# Designing a two-helix minibinder against a YbaB/EbfC family protein

The surface this binder covers is mostly helical. Along the target's first long helix, hydrophobic side chains alternate with polar ones and a few arginines. A second stretch, from the later helices and the loops beside them, adds leucines, methionines, prolines, a phenylalanine and more arginines. The binder lays two helices over this surface, so each of its side chains meets a greasy patch, a positive charge, a polar group or open water.

The target is a YbaB/EbfC family nucleoid-associated protein from an unclassified *Mycolicibacterium*, and the sequence may be one domain of it. Proteins of this family are small bacterial DNA-binding proteins.

Target sequence: MNNDQARHQLLDVLALAQEQMADFADIQRKRAALTARHAVADGTVEVAVDAHGVVTKVVIDPAYLEEFDFTDLGGYVAAAAQSAAQELHQRASELLRPLAERRQQMPPMSDIVPGLPDLRELFPTRTGESTPSAPPPPPAADDDWDAEPPAHPIITRR

Starting binder, 64 residues: DDEDEEDDELRKAIKMLMLANKAFTDFAIDYFADGDDEDDDEEFDEFIKLYMKLIEKAKRLANN

Co-folded model of the target and the binder:
Amino acid sequence: MNNDQARHQLLDVLALAQEQMADFADIQRKRAALTARHAVADGTVEVAVDAHGVVTKVVIDPAYLEEFDFTDLGGYVAAAAQSAAQELHQRASELLRPLAERRQQMPPMSDIVPGLPDLRELFPTRTGESTPSAPPPPPAADDDWDAEPPAHPIITRR
Amino acid sequence: DDEDEEDDELRKAIKMLMLANKAFTDFAIDYFADGDDEDDDEEFDEFIKLYMKLIEKAKRLANN
């Protein structure tokens, strides 16, 4: 026994990892399809933006010239575009709600395994600045435990 | 005796993947919140590559 419980636990944690990757991919797809729009000048000037905040459409109602000056039109278009981009960012932040709720349900990383190596050390990324690692270094007594110790030939291969 | 050391390797993989799952959520939220920063995109892409390597290693440990 033994290994079967650990395998089942590992499979459960793997399933969570795969669910997170699927959720993230879904959120990215929804983010890529986001648009936003905003109207100013009593609704006579409307701007739409795509997921990157790029203006895709400007609609100007001919009634604009009845109430507003042509020389102000450029400023209204810029203001509508700015407001549409702000709404875009707000909607994109709302797509993150499922991830944020999952994060709040997980225990803090410091509570899971005290003395475990920094994940940045296990996943060597851009390490030009080792000083800013926030957690204190683990005690040296456990430094001979690499992230993955080499397989001991006697142990697993007969 | 072999059972004990294999069990330790599985338990290490469980702990590492649990920590990586938590870090993924933090990085994903930061990635979406910052949106326009290419440095954050590169850091997140590198994390995703390592995360997938960890997932593949954990699959092999779980399935022999």
């Amino acid at each position: 026994m033994n290994n079967d419980q650990a395998r089942h636990q590992l499979l459960d944690v793997l399933a969570l990892a795969q669910e997170q990757m699927a959720d993230f991919a879904d959120i990215q797809r929804k983010r890529a399809a986001l648009t936003a729009r905003h109207a100013v000048a009593d609704g006579t000037v409307e701007v739409a933006v795509d997921a990157h905040g790029v203006v895709t459409k400007v609609v100007i109602d001919p009634a604009y010239l009845e109430e507003f000056d042509f020389t102000d039109l450029g400023g209204y278009v810029a203001a509508a575009a700015q407001s549409a981009a702000q709404e875009l960012h707000q909607r994109a932040s709302e797509l993150l709600r499922p991830l944020a709720e999952r994060r709040q349900q997980m225990p803090p990383m410091s509570d899971i395994v005290p003395g475990l190596p920094d994940l940045r050390e296990l996943f060597p990324t851009r390490t030009g600045e080792s000083t800013p690692s926030a957690p204190p270094p683990p005690p040296a007594a456990d430094d001979d435990w690499d992230a993955e110790p080499p397989a001991h030939p006697i142990i697993t291969r007969r | 005796d072999d059972e004990d050391e294999e069990d330790d390797e599985l338990r290490k993989a469980i702990k590492m993947l649990m920590l990586a799952n938590k870090a993924f959520t933090d990085f994903a939220i930061d990635y979406f919140a910052d949106g326009d920063d290419e440095d954050d995109d590169e850091e997140f892409d590198e994390f995703i590559k390592l995360y997938m390597k960890l997932i593949e290693k954990a699959k092999r440990l779980a399935n022999n």

Every structure and every ranking below is computed; no affinity has been measured. Each trial is compared with the baseline, the best design so far, and a group of substitutions is kept only if it ranks higher.

## Trial 1: L10I, N21E, F32K, L61V

With these four substitutions on the first baseline, the design comes out behind in the prediction, so the starting binder remains the baseline. The binder's F32, on helix 1, covers the target's F24, I27, Q28, R31 and L96. K32 keeps only L96 and sits near R31, where two positive charges probably repel. I10 loses N3 but still meets A6 and R7, and E21 gives up N21's side-chain hydrogen bond to the backbone of V13. V61 gains contact with L10. The four changes can't be separated.

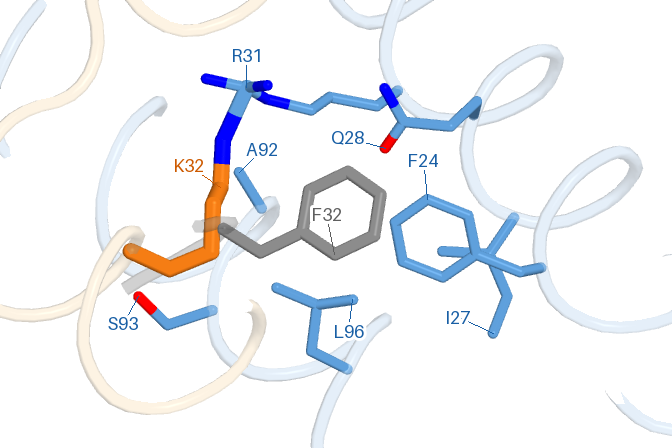
F32K on the binder, with the old side chain in gray, the new one in orange, and target residues including F24, I27, R31 and L96 in blue. Only one of the repeated predictions is pictured each time, with dashes for its possible hydrogen bonds; the text goes by what most predictions agree on, which may be fewer bonds.

## Trial 2: Y31W, F32W

Swapping both neighboring aromatics on helix 1 for tryptophan leaves the predicted ranking level, and the baseline is unchanged. W31 still rests against the target's F24. W32 gives up F24 but keeps I27, Q28, R31 and L96, and adds A92. One large aromatic replacing another probably preserves most of the hydrophobic cover.

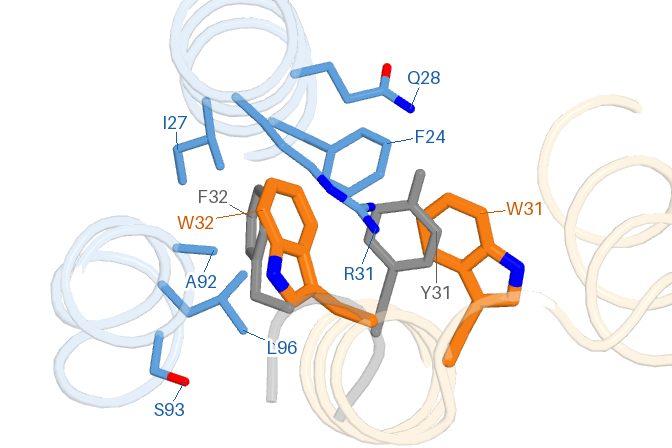
Y31W and F32W beside the target's F24, I27, Q28, R31 and L96.

## Trial 3: I48V, Y51K, K59L, N64E

This group, spread over helix 2 and the C-terminal end, is inferior by the score and is not kept. The contacts don't explain why. K51 still meets the target's A17 and M21 and hydrogen-bonds to Q20, as Y51 did. V48 settles against M21, L59 stays on L14, and E64 gains a backbone hydrogen bond to R7. The visible losses are elsewhere: the binder's Y31 leaves F24, and A62 leaves L10.

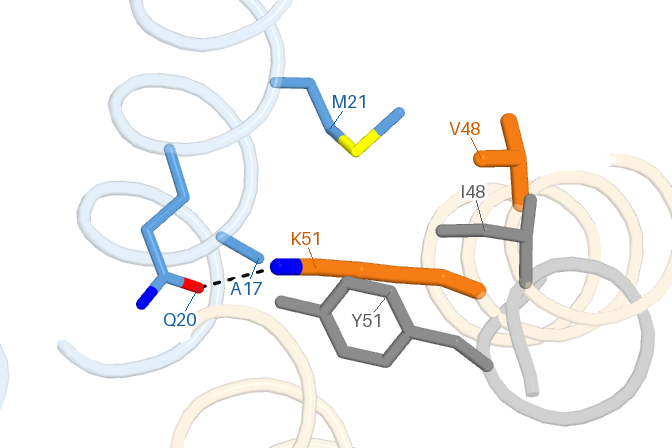
I48V and Y51K on helix 2, near the target's A17, Q20 and M21.

## Trial 4: E3M, E6Y

Near the start of helix 1, two acids become a methionine and a tyrosine, and the prediction separates the new design from the baseline by next to nothing. The baseline stays. Residue 3 only grazes the target's N3 either way. E6 had a hydrogen bond to N3 and a salt bridge with R7; Y6 has neither, but lies against R7. That contact may make up for the lost charge pairing.

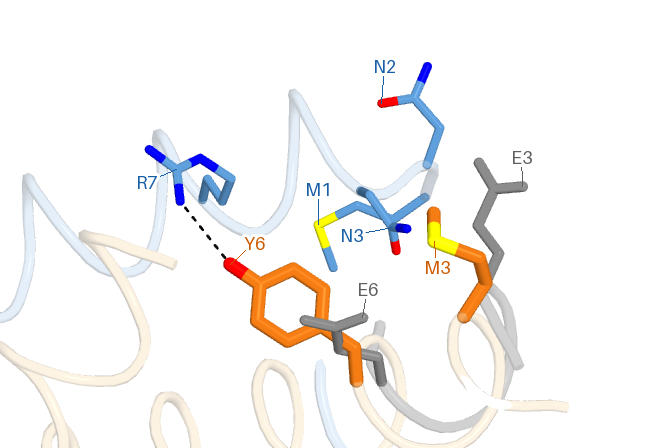
E3M and E6Y at the start of helix 1, with the target's M1, N2, N3 and R7.

## Trial 5: I29V, E42M

The ranking hardly moves with these two substitutions, and the baseline carries on. On helix 1, I29 sits against the target's L99, A100 and R103, while the shorter V29 makes only light contact with L96, A100 and R103. Residue 42, on helix 2, has no lasting contact before or after. Valine is close to isoleucine in character, which may be why the thinner contact costs so little.

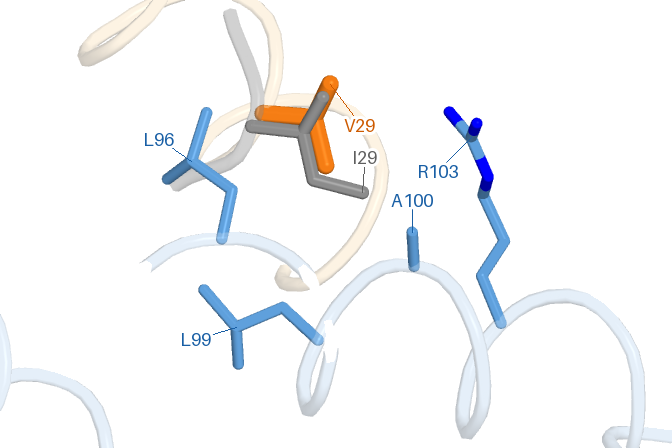
I29V against the target's L96, L99, A100 and R103.

## Trial 6: L10N, A13L, K15A, D26N

All four changes fall on helix 1, and the design ranks far lower than the baseline, which stays in place. L10 had rested on the target's N3, A6 and R7; N10 has no stable partner. L13 keeps A13's contact with the target's L10. A15 loses most of K15's hold near V113, and N26 keeps a hydrogen bond to R103 without the salt bridge D26 made. A polar asparagine is probably a poor stand-in for leucine here, though its share of the drop is unknown.

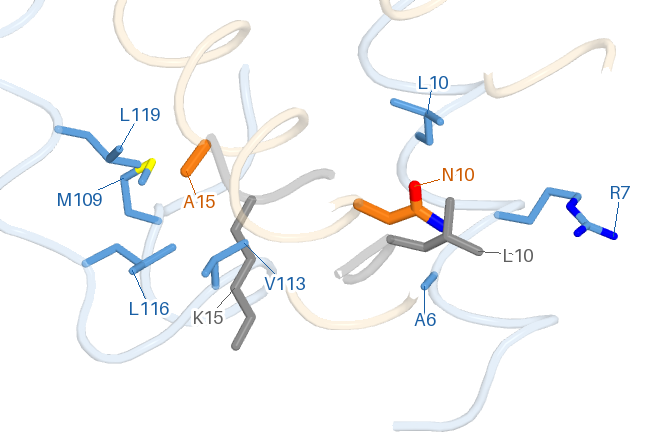
L10N and K15A, with target residues including A6, R7, L10, V113 and L116.

## Trial 7: A23M, I29L, F32L, D34N

Together these helix 1 substitutions rank higher than the baseline, and all four are carried forward. A23 had only brushed the target's L119, whereas M23 reaches F123, probably because its side chain is longer. L29 keeps L99 and A100 but loses R103. L32 holds the whole patch that F32 covered, and its backbone now hydrogen-bonds to R31. Residue 34 touches nothing either way. No single change can claim the gain.

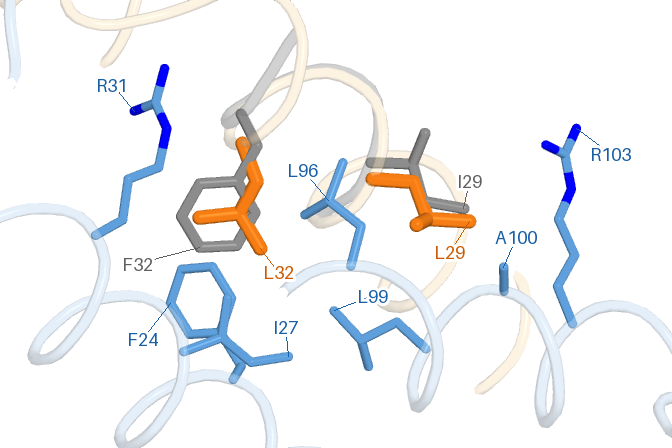
I29L and F32L over the target's F24, I27, R31, L96, L99, A100 and R103.

## Trial 8: K15Y, A28L

On the new baseline, this pair comes out behind in the prediction and is dropped. K15's side chain had hydrogen-bonded to the backbone of the target's P114 and lain along L116. Y15 keeps L116 and adds L122, but the hydrogen bond is gone, which may be part of the cost. L28 stays on F24 and gains L99, while the neighboring Y31 loses F24.

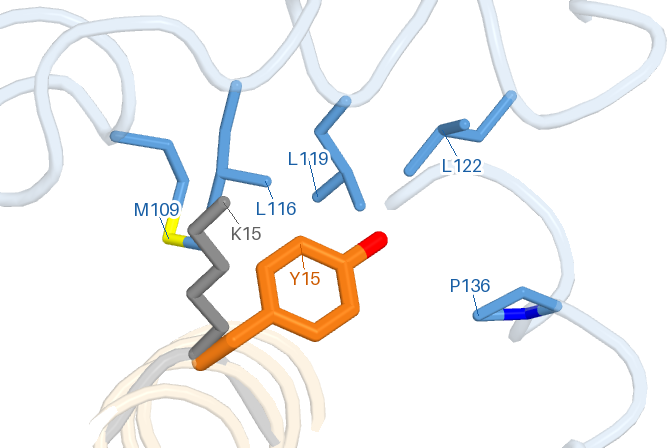
K15Y near the target's M109, L116, L119, L122 and P136.

## Trial 9: I14T, L50F

One substitution on each helix, and no real difference in the predicted ranking; the baseline holds. I14 sits on the target's A6, Q9 and L10, and T14 keeps the last two. L50 had met L122, F123 and P124, while F50 meets L119 and F123. Both new side chains keep some of the old contacts, which may explain the level result.

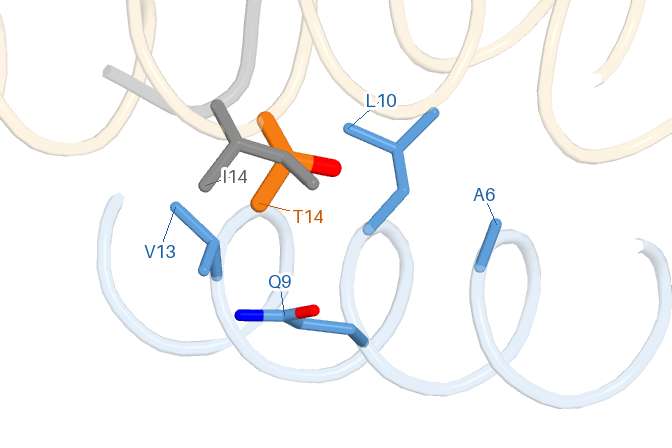
I14T on helix 1, with the target's A6, Q9, L10 and V13.

## Trial 10: I14K, Y51L

By the score this pair is inferior, so neither substitution is kept. K14 hydrogen-bonds to the target's Q9 and lies along L10 and V13, but leaves A6. L51 keeps M21 while losing A17 and the hydrogen bond to Q20 that Y51 made. A charged lysine among hydrophobic side chains is probably unfavorable, but the change at 51 may matter as much.

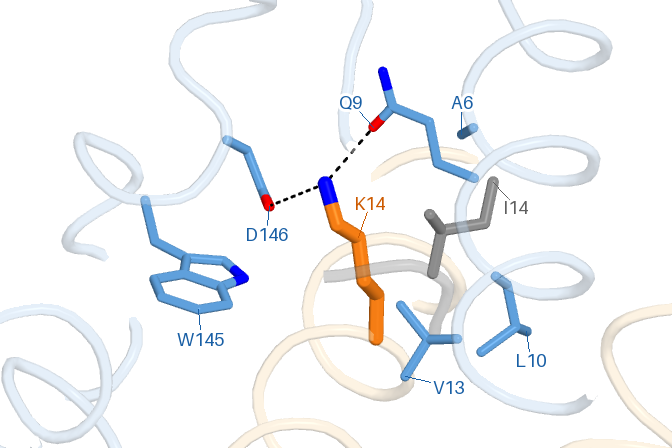
I14K near target residues including A6, Q9, L10 and V13.

## Trial 11: Y31T, L50I

Neither ahead nor behind to any meaningful degree, this design leaves the baseline where it was. T31 loses Y31's contact with the target's F24 and merely grazes R31. I50 keeps L122 and F123 and gives up P124. Isoleucine is as hydrophobic as leucine, so position 50 probably changes little, and the contact from Y31 looks dispensable in the prediction.

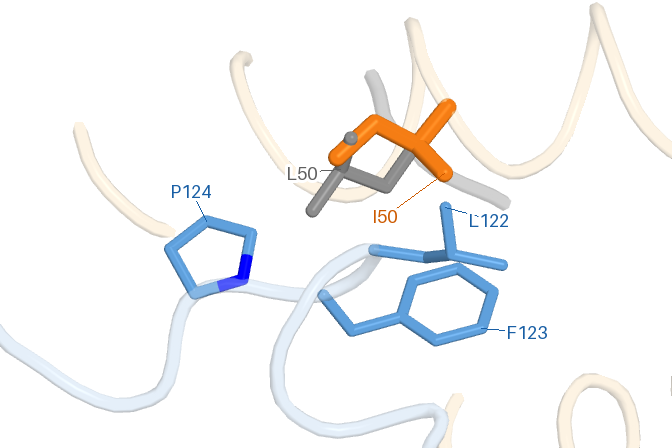
L50I on helix 2, with the target's L122, F123 and P124.

## Trial 12: K15W, M23W

Two tryptophans on helix 1 rank lower than the baseline's lysine and methionine, and they are discarded. W15 meets the target's M109 and L116, without K15's hydrogen bond to the backbone of P114. W23 finds no lasting partner where M23 had F123. On helix 2, F47 and L50 also lose F123. Tryptophan may simply be too bulky for position 23.

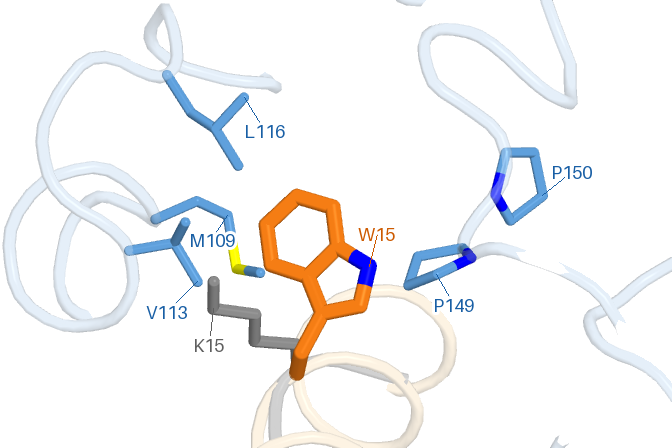
K15W beside the target's M109, V113, L116, P149 and P150.

## Trial 13: K22P, A28S

The prediction rates this pair level with the baseline, which is retained. K22 touches the target's M106, P108 and M109; P22 touches R103, M106 and M109. S28 stays on F24, as A28 did. Keeping both methionines probably helps P22 hold level. Proline usually disfavors the middle of a helix, however, so this tolerance deserves caution.

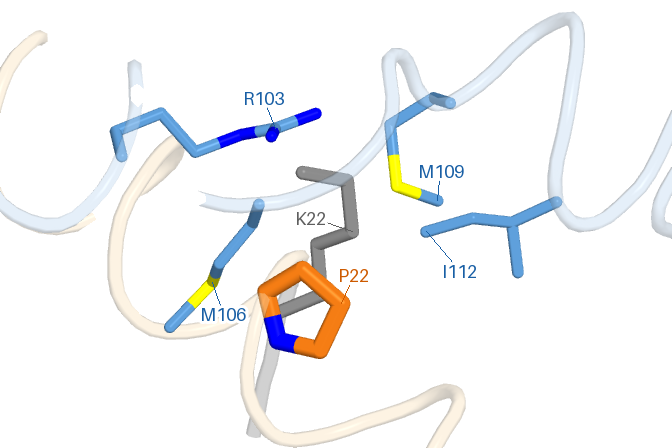
K22P near the target's R103, M106, M109 and I112.

## Trial 14: F24L, T25V, E46R, A58E

This four-part change comes out behind in the prediction, and the baseline is kept. L24 holds the same target residues as F24: Q20, M21 and F24. V25 loses T25's hydrogen bond to Q20 but adds R102 to R103 and M106. Residue 46 has no partner before or after. E58 keeps L14 and loses L10, and a charge beside those leucines is a plausible cost, though not an isolated one.

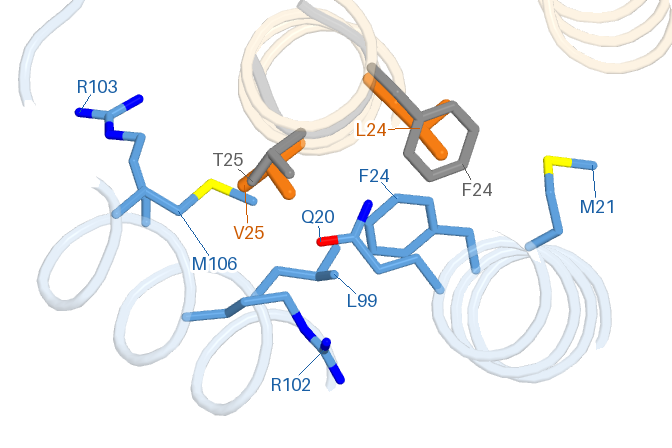
F24L and T25V, with target residues including Q20, M21, F24, R102, R103 and M106.

## Trial 15: L10T, F44Y, F47W, Y51W

The drop is large: this group ranks far lower than the baseline, and none of it is kept. T10 retains the target's A6 but not N3. Y44 has only a light touch on F24, W47 loses F123 altogether, and W51 keeps A17 and M21 without the hydrogen bond to Q20. Elsewhere, E6 loses its salt bridge with R7. The shared fault is probably lost contact along both helices, with no one substitution to blame.

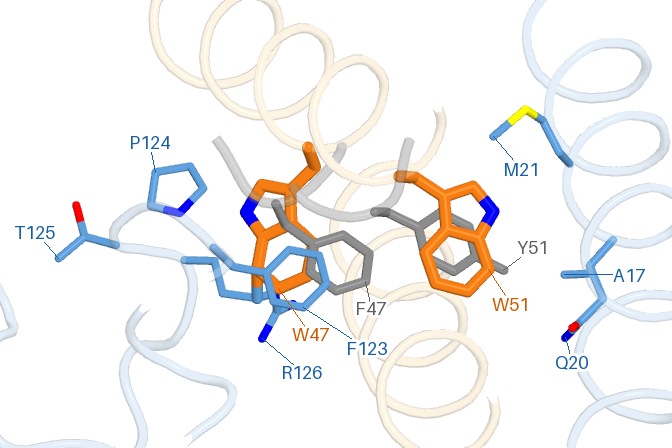
F47W and Y51W on helix 2, with target residues including A17, Q20, M21 and F123.

## Trial 16: M18F, K22T, M23L, L32A

Four helix 1 substitutions give a design that is inferior by the score, so the baseline stands. F18 trades the target's V13 for P107 and keeps I112. T22 retains R103 and M109, and L23 swaps F123 for M109 and L119. A32 keeps its backbone hydrogen bond to R31, but its side chain reaches only L96. Alanine is probably too small to cover the patch that L32 filled.

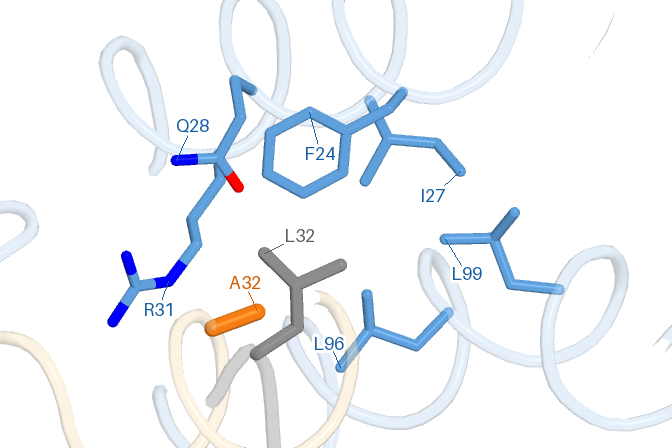
L32A over the target's F24, I27, Q28, R31, L96 and L99.

## Trial 17: M18K, A28S

Here again the ranking is essentially unchanged, and the baseline continues. K18 meets the same target residues as M18, V13 and I112, and S28 remains on F24. Lysine's long carbon chain can probably lie against hydrophobic neighbors much as methionine does. Some contacts farther off are lost, including L29 with L99 and F47 with F123, without a visible penalty.

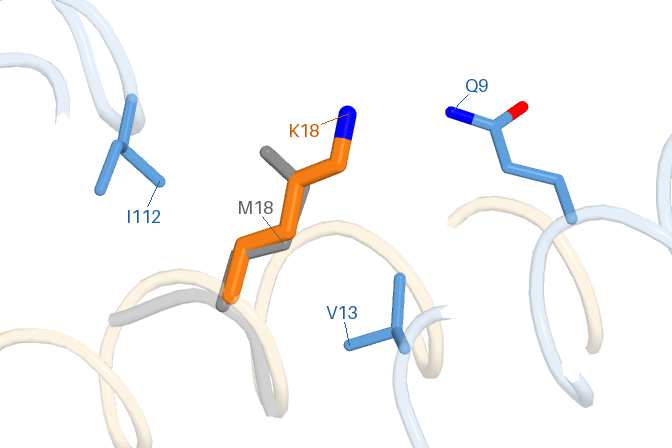
M18K beside the target's Q9, V13 and I112.

## Trial 18: D7L, T25L

This pair is superior by the score, and both leucines join the baseline. D7 had offered only a backbone hydrogen bond to the target's N3; L7 lies against N2 and N3. L25 gives up T25's hydrogen bond to Q20 but covers Q20, R102, R103 and M106. The larger hydrophobic side chains probably bury more surface. The pair was tried together, so the gain can't be divided.

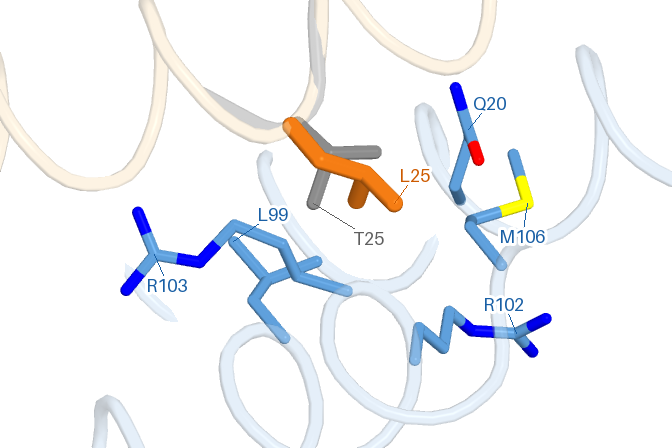
T25L among the target's Q20, L99, R102, R103 and M106.

## Trial 19: L7M, I14H, L25W, N64K

Built on the two new leucines, this group ranks lower, and the baseline keeps them. M7 adds the target's M1 to N2 and N3. H14 exchanges A6 for V13. W25 leaves R102, R103 and M106 for D23, F24, I27 and L99, perhaps because it is too large for the space L25 fills. K64 loses the backbone hydrogen bond N64 made to R7.

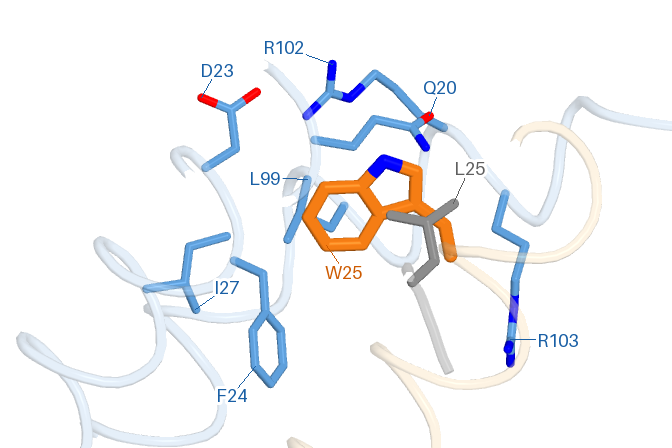
L25W near target residues including Q20, F24, I27, L99, R102 and R103.

## The final design

The best design is the baseline set in trial 18. It carries D7L, A23M, T25L, I29L, F32L and D34N, and is predicted to rank far higher than the starting binder.

Final binder: DDEDEELDELRKAIKMLMLANKMFLDFALDYLANGDDEDDDEEFDEFIKLYMKLIEKAKRLANN

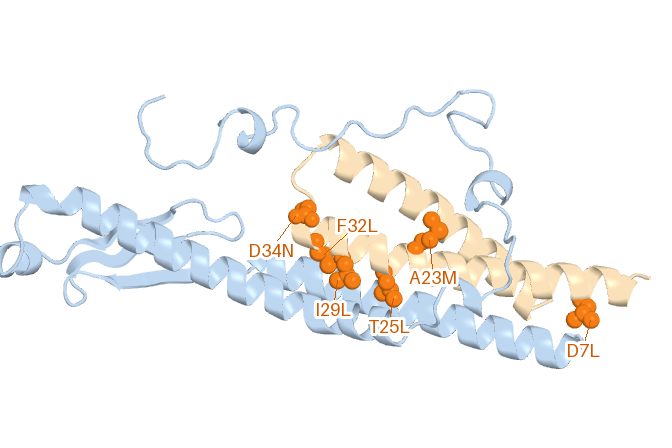
The whole final complex, target in pale blue and binder in pale orange, with the side chains that differ from the start as orange spheres.

## What this target wants from a binder

The predictions favor a hydrophobic face on helix 1. Position 32 should be large and greasy: phenylalanine, tryptophan and leucine all serve over F24, I27 and L96, while lysine and alanine appear only in lower-ranking groups. Position 10 favors leucine, since isoleucine, threonine and asparagine all came in groups that fell. Leucine is also the best choice seen at 25, where valine and tryptophan sat in weaker groups, and it works at 7 and 29. Methionine suits 23 better than the bundled trials of leucine or tryptophan suggest for those two.

Polar and charged groups have narrower places. K15 is worth keeping, because alanine, tyrosine and tryptophan there all came with losses. D26 faces R103 and E6 faces R7, although E6Y in a pair cost nothing visible. Position 14 accepts isoleucine or threonine, with lysine and histidine less promising.

On helix 2, Y51 looks valuable: lysine, leucine and tryptophan all appeared in lower-ranking designs, for reasons the contacts only partly show. Position 50 needs a hydrophobic side chain, but leucine, isoleucine and phenylalanine score alike. Some sites are forgiving: 31 tolerates tryptophan or threonine, 18 tolerates lysine, and 28 accepts alanine or serine.

What to avoid, as far as these grouped trials can tell, is a positive charge beside R31, a polar side chain at 10, and tryptophan at 23, 25 or 47. All of this describes what the model prefers; only an experiment can show whether the binder binds.